The binder covers a patch of β-strands and neighbouring loops on FlgA, the flagellar basal body P-ring formation protein of Campylobacter. This surface mixes aromatic rings with lysines, arginines and asparagines, and the binder is a 66-residue helical miniprotein. All the structures and outcomes here come from computation, and none has been checked at the bench.

Target sequence: MKIIFLILFTLLNFSQASNLELVKIALEKEFKNNFPKIIISQIDLKAKSLPKDFEQYTLLRIANGRFNQAQGFLRAEFKTPQNIQKNIFFRYFIQANLEVLKSQRIIKKGDKLKPFDYKNVLIDFNKVPLNALTLDDANNLTAKSNINKNRILKTNMFKITALIHKNDPIIGVLSEGNVDVLIELIALQNGNMGEKIRAKNKEGKVMQGIIIGKNRMILQ

Starting binder: MSKKKEEAAKKFIEKAFEKGNLTDKQLYELFRETWKEYGLGDDPDEILAFFAYAYQKYMEIKKARQ

Structure prediction before any mutation:
């Protein structure tokens, strides 16, 4: 009988997340939103003091601007049982790893970044430089300058290469039955292959289409 | 000592209004810089505790000006 009650008591405690655990969960979500491939092994929170009734508060959200470093602070917004909004500040520390891109050959100024130019390496998030480039962000990039072999790639080393730029003259293709109609348009947005953008004709009518090539889109 | 910390908090608030529309992270960095200018040391727990105090006062003044 006592063993069964001890197990039930333990299970009840595990089923009830503390407000500190809820803040950790929210922080983990923010890091995964910013770094979808991040591997977090530990989260620590520190506050100088907590209200006596802290566990009766309701977590609304956390804030800091952007969660992109292995340590820092967060502002947790709570609602008290008296329906008063209150901010509590925590120092946070994460132990995590992230895959980043490292050059495996020289990348020359003006070259488009290609998969053979880099390798995906797992490093301690503590050592990840700000603006480190990840595989998810490696598309449509052109090097601003020469990049030596064995460098951690950063977003500021590249410019985004757009297939169509805003204000470019482009051709819209409108298919009606067995006939294609070509319409001269001006792009209203930057875009790449497969993206939907807005464009206007000579009269200023706005149309939308999917980019199918340099200076071409299929109208919808 | 307490006076010096209060002066740093007041200076931070003054600078925060001059710059306008700062994020929480920008406000913290501004506070940390101001704290350092006042020679108040590098204890991260103390810095965050006084930033929390200064942040609350800043937000109260900001709301009162609306």
């Amino acid at each position: 009988m006592k063993i069964i009650f001890l197990i039930l008591f333990t299970l009840l405690n595990f089923s009830q997340a503390s407000n500190l655990e809820l803040v950790k969960i929210a922080l983990e979500k923010e890091f995964k939103n910013n770094f979808p491939k991040i591997i977090i092994s530990q989260i620590d929170l520190k506050a100088k003091s907590l209200p006596k009734d802290f566990e009766q508060y309701t977590l609304l959200r956390i804030a800091n601007g952007r969660f992109n470093q292995a340590q820092g602070f967060l502002r947790a917004e709570f609602k008290t049982p008296q329906n008063i909004q209150k901010n509590i500040f925590f120092r946070y520390f994460i132990q995590a790893n992230l895959e980043v891109l490292k050059s495996q050959r020289i990348i020359k100024k003006g070259d488009k970044l290609k998969p053979f130019d880099y390798k995906n390496v797992l490093i301690d998030f503590n050592k990840v430089p700000l603006n480190a480039l990840t595989l998810d962000d490696a598309n449509n990039l052109t090097a601003k300058s020469n990049i030596n072999k064995n460098r951690i790639l950063k977003t500021n080393m590249f410019k985004i290469t757009a297939l169509i730029h805003k204000n470019d003259p482009i051709i819209g293709v409108l298919s009606e039955g067995n006939v294609d109609v070509l319409i001269e348009l001006i792009a209203l947005q930057n875009g790449n292959m497969g993206e939907k953008i807005r464009a206007k004709n000579k009269e200023g009518k706005v149309m939308q289409g999917i980019i199918i090539g340099k200076n071409r889109m299929i109208l919808q | 000592m307490s006076k010096k910390k209060e002066e740093a908090a007041k200076k931070f608030i003054e600078k925060a209004f001059e710059k306008g529309n700062l994020t929480d992270k920008q406000l913290y960095e501004l506070f940390r810089e101001t704290w350092k200018e006042y020679g108040l040391g590098d204890d991260p727990d103390e810095i965050l505790a006084f930033f929390a105090y200064a942040y609350q006062k800043y937000m109260e003044i900001k709301k009162a000006r609306q």

At the start, the binder meets the target with helices 2 and 3. Its Y28, L48, F51, A52 and Y55 lie over the target's aromatic group of F73, F89 and F90. Binder D24 pairs with target R75, and binder D45 with target K46 and R91. Each round edits the best design so far, called the parent, and is judged against it.

Round 1 makes the edit D24L, and predicted affinity falls sharply. In the parent, D24 sits at the start of helix 2, where it rests against target N64 and forms a salt bridge with target R75. Leucine has a similar branched shape but no charge to offer the arginine. The variant has no reliable bound arrangement, so the lost charge pair is a likely cause that can only be inferred from the parent.

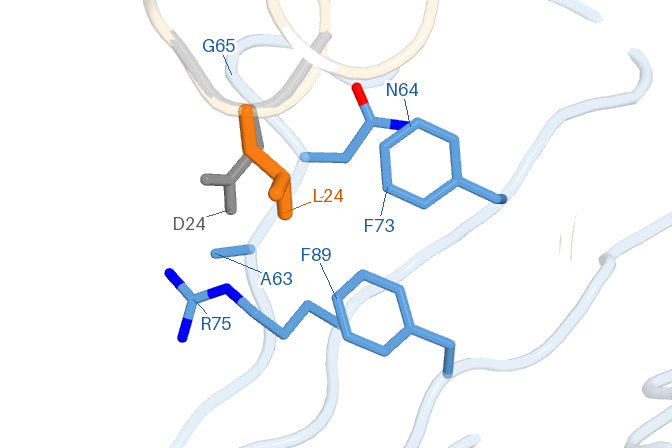
D24L is laid onto the parent's pose near target N64, F73 and R75, with the old side chain gray, the new one orange and the target's residues blue. These views use one predicted model apiece and draw its polar contacts as dashes; the text follows the consensus of the predictions, so the two can differ.

Round 2 combines D45E and L48Q, which together are expected to hurt badly. Both lie on helix 3. The parent's D45 forms salt bridges with target K46 and R91, while L48 nestles among target F73, F89, F90 and R91. Glutamate keeps the charge but carries it farther out, and glutamine brings a polar amide to a largely nonpolar spot. The variant cannot be placed on the target with confidence, and either edit could be responsible.

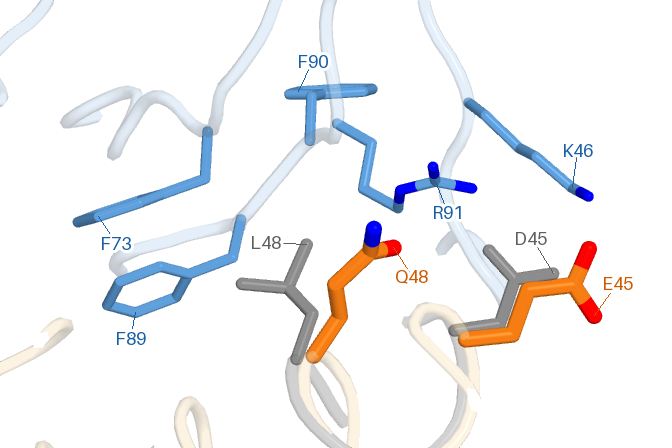
L48Q and D45E are overlaid on the parent's pose beside target K46, F73, F89, F90 and R91.

With T23N and Q56D in round 3, predicted affinity rises. Binder position 23, in the loop before helix 2, has no lasting contact with the target as either threonine or asparagine. Position 56 on helix 3 only grazes target N87, before and after. An extra negative charge may suit such a basic surface, but the contacts do not explain the gain or assign it to one edit. Both edits pass into the new parent.

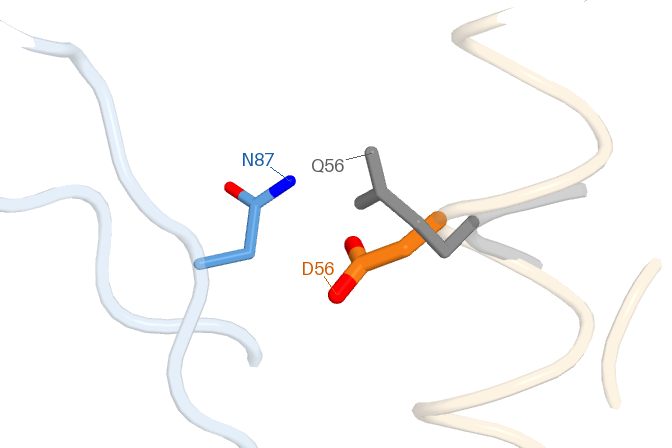
Q56D is shown next to target N87.

Round 4 tries N21G and T34V, and predicted affinity is essentially unchanged. Glycine makes the loop at position 21 more flexible, and valine replaces a hydroxyl with a methyl group at position 34 on helix 2. Neither position engages the target steadily in either design, which fits the neutral result. The edits are not kept.

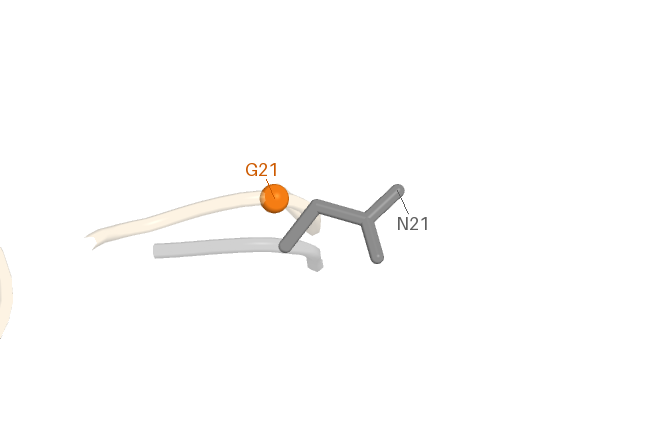
N21G is shown with no target residue near enough to draw.

In round 5, Y28Q and A52L bring a large fall in predicted affinity. The parent's Y28, on helix 2, leans on target F73, and its A52, on helix 3, sits against target F89. Glutamine gives up ring-against-ring packing, while leucine may be too bulky for a space that a methyl group fills. No dependable complex emerges for the variant, so both explanations are conjecture.

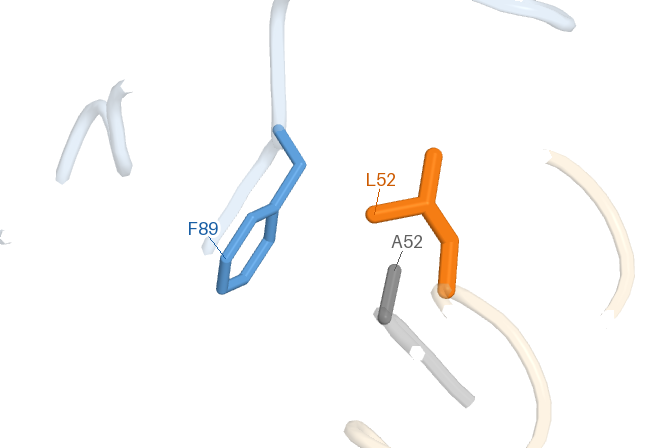
A52L is shown beside target F89.

Round 6 pairs Y28V with A49G, and predicted affinity drops steeply. V28 still reaches target F73, but G49 on helix 3 loses the contact that alanine makes with target K48. Other binder residues shift too: D24 leaves target N64, L48 leaves F90 and F51 leaves F73, although Y55 picks up N87. Valine and glycine are both smaller than the residues they replace, and neither favors a helix, so the pair may disturb how the helices sit on the aromatic patch.

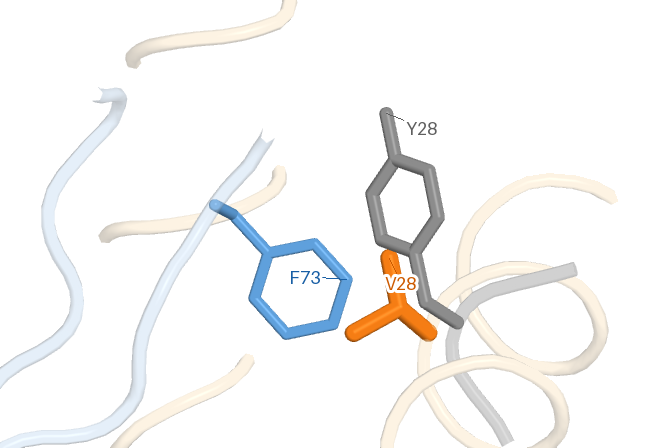
Y28V is shown with target F73.

Round 7 returns to D24L, now on the parent carrying N23 and D56, and the edit is expected to hurt. This time the leucine can be placed, and it lies against target A63, F73 and R75. The aspartate's salt bridge to R75 and its contact with N64 are gone. The penalty is milder than in round 1, but the same single edit loses on both parents, which suggests that nonpolar packing here does not make up for the charge pair.

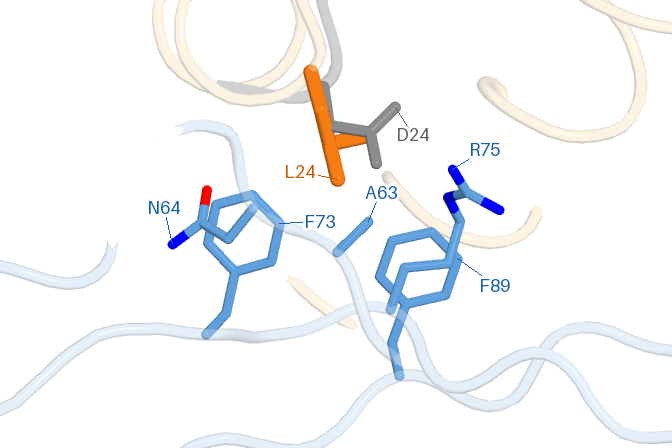
D24L is shown among target A63, N64, F73, R75 and F89.

Round 8 introduces K25V and D45N, and predicted affinity falls. On helix 2, the parent's K25 only brushes target N64, Q69 and F73. V25 settles against N64 and R66 and forms a backbone-to-backbone hydrogen bond with N64, while binder D24 gains contact with target F73. On helix 3, however, N45 offers just a hydrogen bond to target R91 in place of the salt bridges to K46 and R91. The lost charge plausibly outweighs the new packing, though the edits are not tested apart.

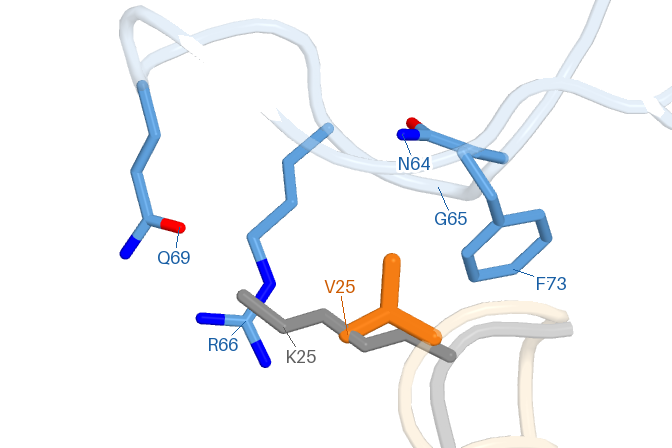
K25V is shown near target N64, R66, Q69 and F73.

The edits of round 9, K25E and Y28L, lower predicted affinity. E25 makes a salt bridge with target R66 and hydrogen-bonds through its backbone to N64. Farther off, binder Y55 gains contact with target N87, and D56 bonds to that residue's backbone. L28 stays on target F73, but binder F51 loses touch with that ring, as it does in round 6. Tyrosine at 28 may help hold the aromatic cluster together, although a cost from E25 cannot be excluded.

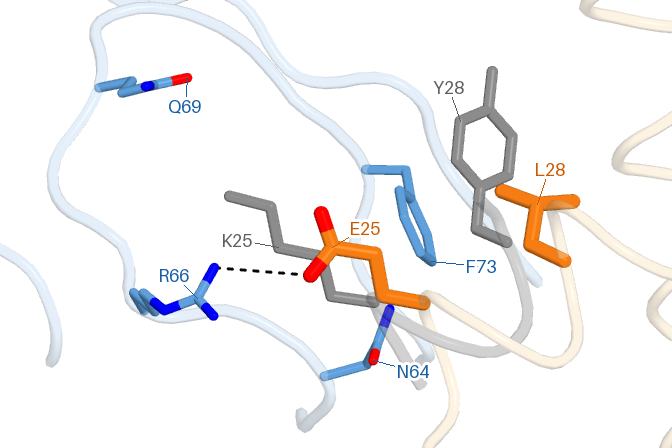
K25E and Y28L are shown with target N64, R66, Q69 and F73.

Round 10 tests D45E alone, and it is expected to hurt. Glutamate keeps the salt bridge with target R91 and still lies against target K46, but no longer pairs with the lysine's charge. Since the binder's charge is unchanged, reach seems to matter: the shorter aspartate apparently holds its carboxylate where both basic side chains can use it. The loss is smaller than in round 2, hinting that L48Q adds harm there, though the parents differ.

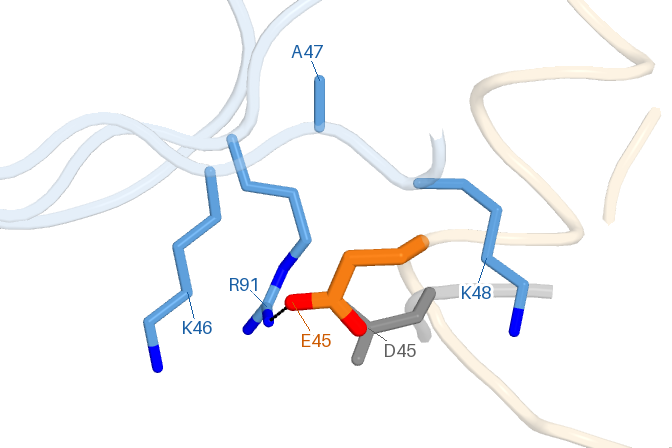
D45E is shown beside target K46, K48 and R91.

For Y28H with L48Q in round 11, predicted affinity falls a long way. The parent's Y28 and L48 both touch target F73, and L48 also contacts F89, F90 and R91. Histidine is a smaller, more polar ring, and glutamine is costly to bury without hydrogen-bond partners. The variant yields no trustworthy placement. Both designs containing L48Q end this way, consistent with a need for a hydrophobic residue at 48, but each carries a second edit.

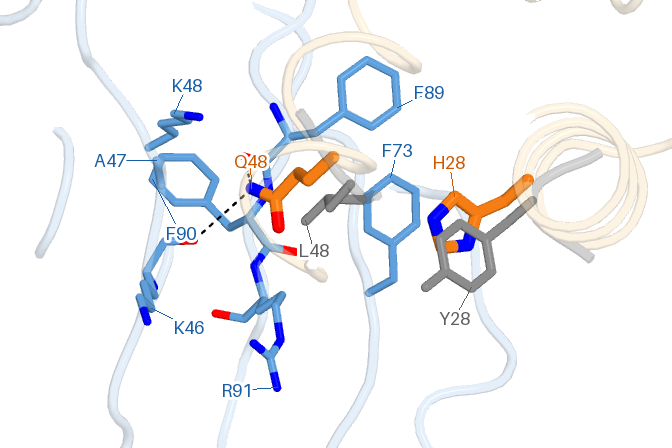
L48Q and Y28H are shown with target residues including F73, F89, F90 and R91.

Round 12 makes the single edit D45G, which is expected to hurt severely. Glycine removes the side chain that pairs with target K46 and R91, and the binder no longer finds a well-defined position on the target. The glutamate of round 10 and the asparagine of round 8 each keep a link to R91, and those designs lose less. Glycine can keep no such side-chain link and may also loosen the start of helix 3.

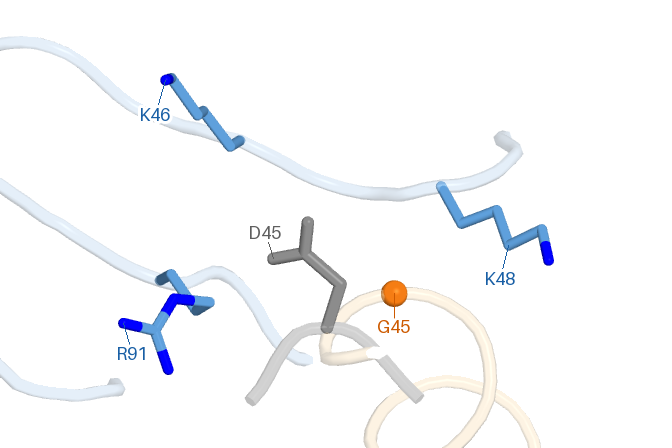
D45G is shown near target K46, K48 and R91.

In round 13 the edit is F50V, and predicted affinity rises. Position 50 is on helix 3 but makes no sustained target contact with either side chain. The differences appear nearby, where binder E46 gains a salt bridge with target K48 and binder A49 loses its contact with that lysine. The effect looks indirect, with the smaller side chain perhaps letting the helix settle a little differently. V50 joins N23 and D56 in the parent.

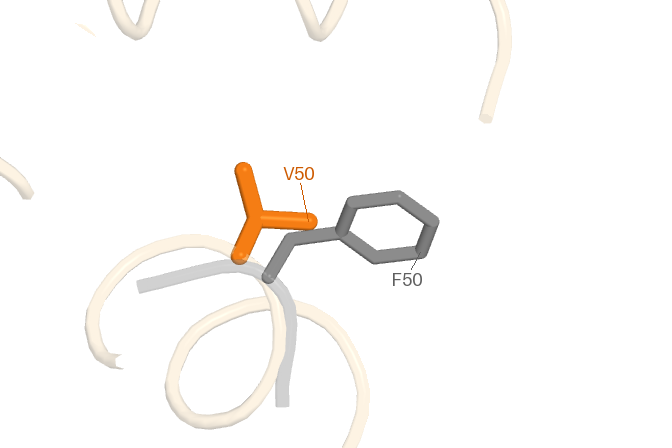
F50V is shown with no target residue within drawing distance.

Round 14 applies N23D and K25Y, a pair that is expected to help. In the loop, N23 only skims target G65, whereas D23 forms a salt bridge with target R66. In this parent, K25 already has the backbone-to-backbone hydrogen bond with target N64, along with a hydrogen bond to N68. Y25 keeps the first, gives up the second and lies against R66. An arginine can pair with a carboxylate while resting on an aromatic ring, so the edits may cooperate, but their shares are unknown. Both are carried forward.

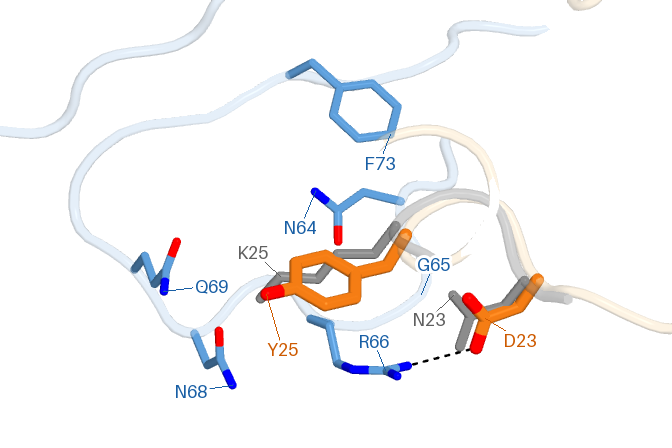
K25Y and N23D are shown near target N64, G65, R66 and N68.

With F51M in round 15, predicted affinity falls. The parent's F51, on helix 3, spans target F73 and F89, while methionine reaches only F89. Binder L48 also loses contact with target F90, and binder Y55 gains contact with N87. Methionine is hydrophobic too, so the result suggests that the broad, rigid ring matters for covering this patch. The parent keeps F51.

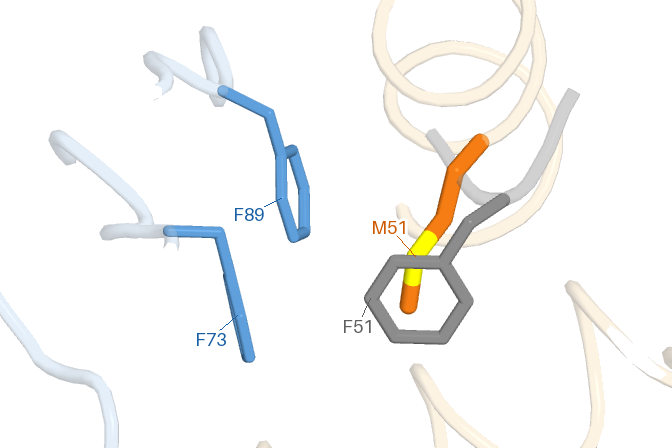
F51M is shown with target F73 and F89.

Round 16 combines Y25N and E46Q, and the pair is expected to hurt. N25 hydrogen-bonds to target N64, including its backbone, but lacks the tyrosine's packing against R66. Q46 is neutral and only just reaches target K48, where glutamate forms a salt bridge. Each edit thus removes an interaction that accompanies an earlier gain, and either loss could account for the decline. Neither edit is kept.

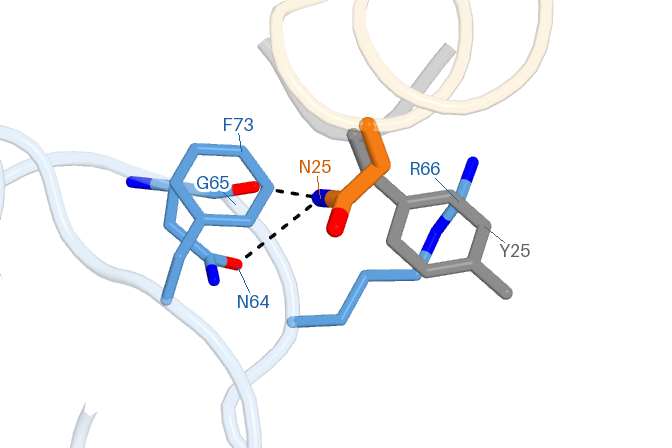
Y25N is shown beside target N64, G65, R66 and F73.

The best design overall is the one from round 14, which differs from the start by T23D, K25Y, F50V and Q56D. Its predicted affinity is far above that of the starting binder, and its interface is modelled with confidence. In this complex, binder D56 also forms a hydrogen bond with target N87.

Final binder: MSKKKEEAAKKFIEKAFEKGNLDDYQLYELFRETWKEYGLGDDPDEILAVFAYAYDKYMEIKKARQ

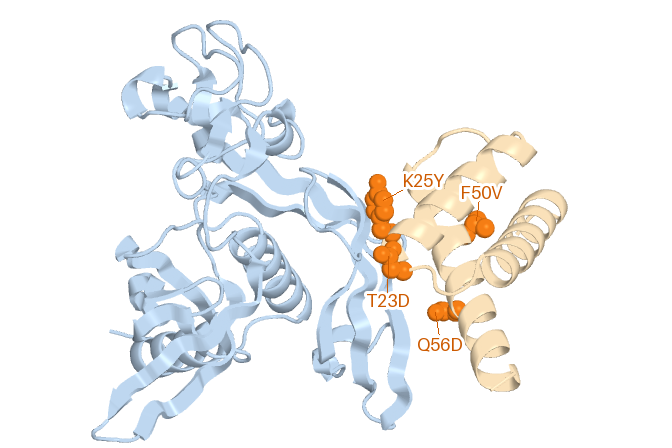
The whole final complex is shown with the target pale blue, the binder pale orange and the side chains that differ from the start as orange spheres.

Against this face of FlgA, the predictions favor a closely fitted hydrophobic centre with acidic residues around it. The centre uses binder L48 against target F73, F89 and F90, the ring of F51 across F73 and F89, Y28 on F73, a small A52 on F89, and Y55 against F89 with a hydrogen bond to R75. Of these, only the preference for F51 is isolated by a single edit. The evidence for Y28, L48 and A52 comes from paired edits, and Y55 is never varied.

Around that centre, the predictions favor carboxylates that meet the target's basic side chains. The best supported are binder D24 with target R75 and binder D45 with target K46 and R91, where even glutamate does less well. The favored design also sets E46 against target K48, D23 and the ring of Y25 against target R66, and D56 by target N87, with valine preferred to phenylalanine at the non-contacting position 50. The changes to avoid are removing the charge at 24 or 45, lengthening the acid at 45 and trading the ring at 51 for a flexible chain. With less certainty, the same goes for a polar residue at 48, a smaller one at 28, a bulky one at 52 and glycine at 49. Across these rounds, new contacts do not raise predicted affinity when they come with the loss of an existing salt bridge or of packing on the aromatic patch.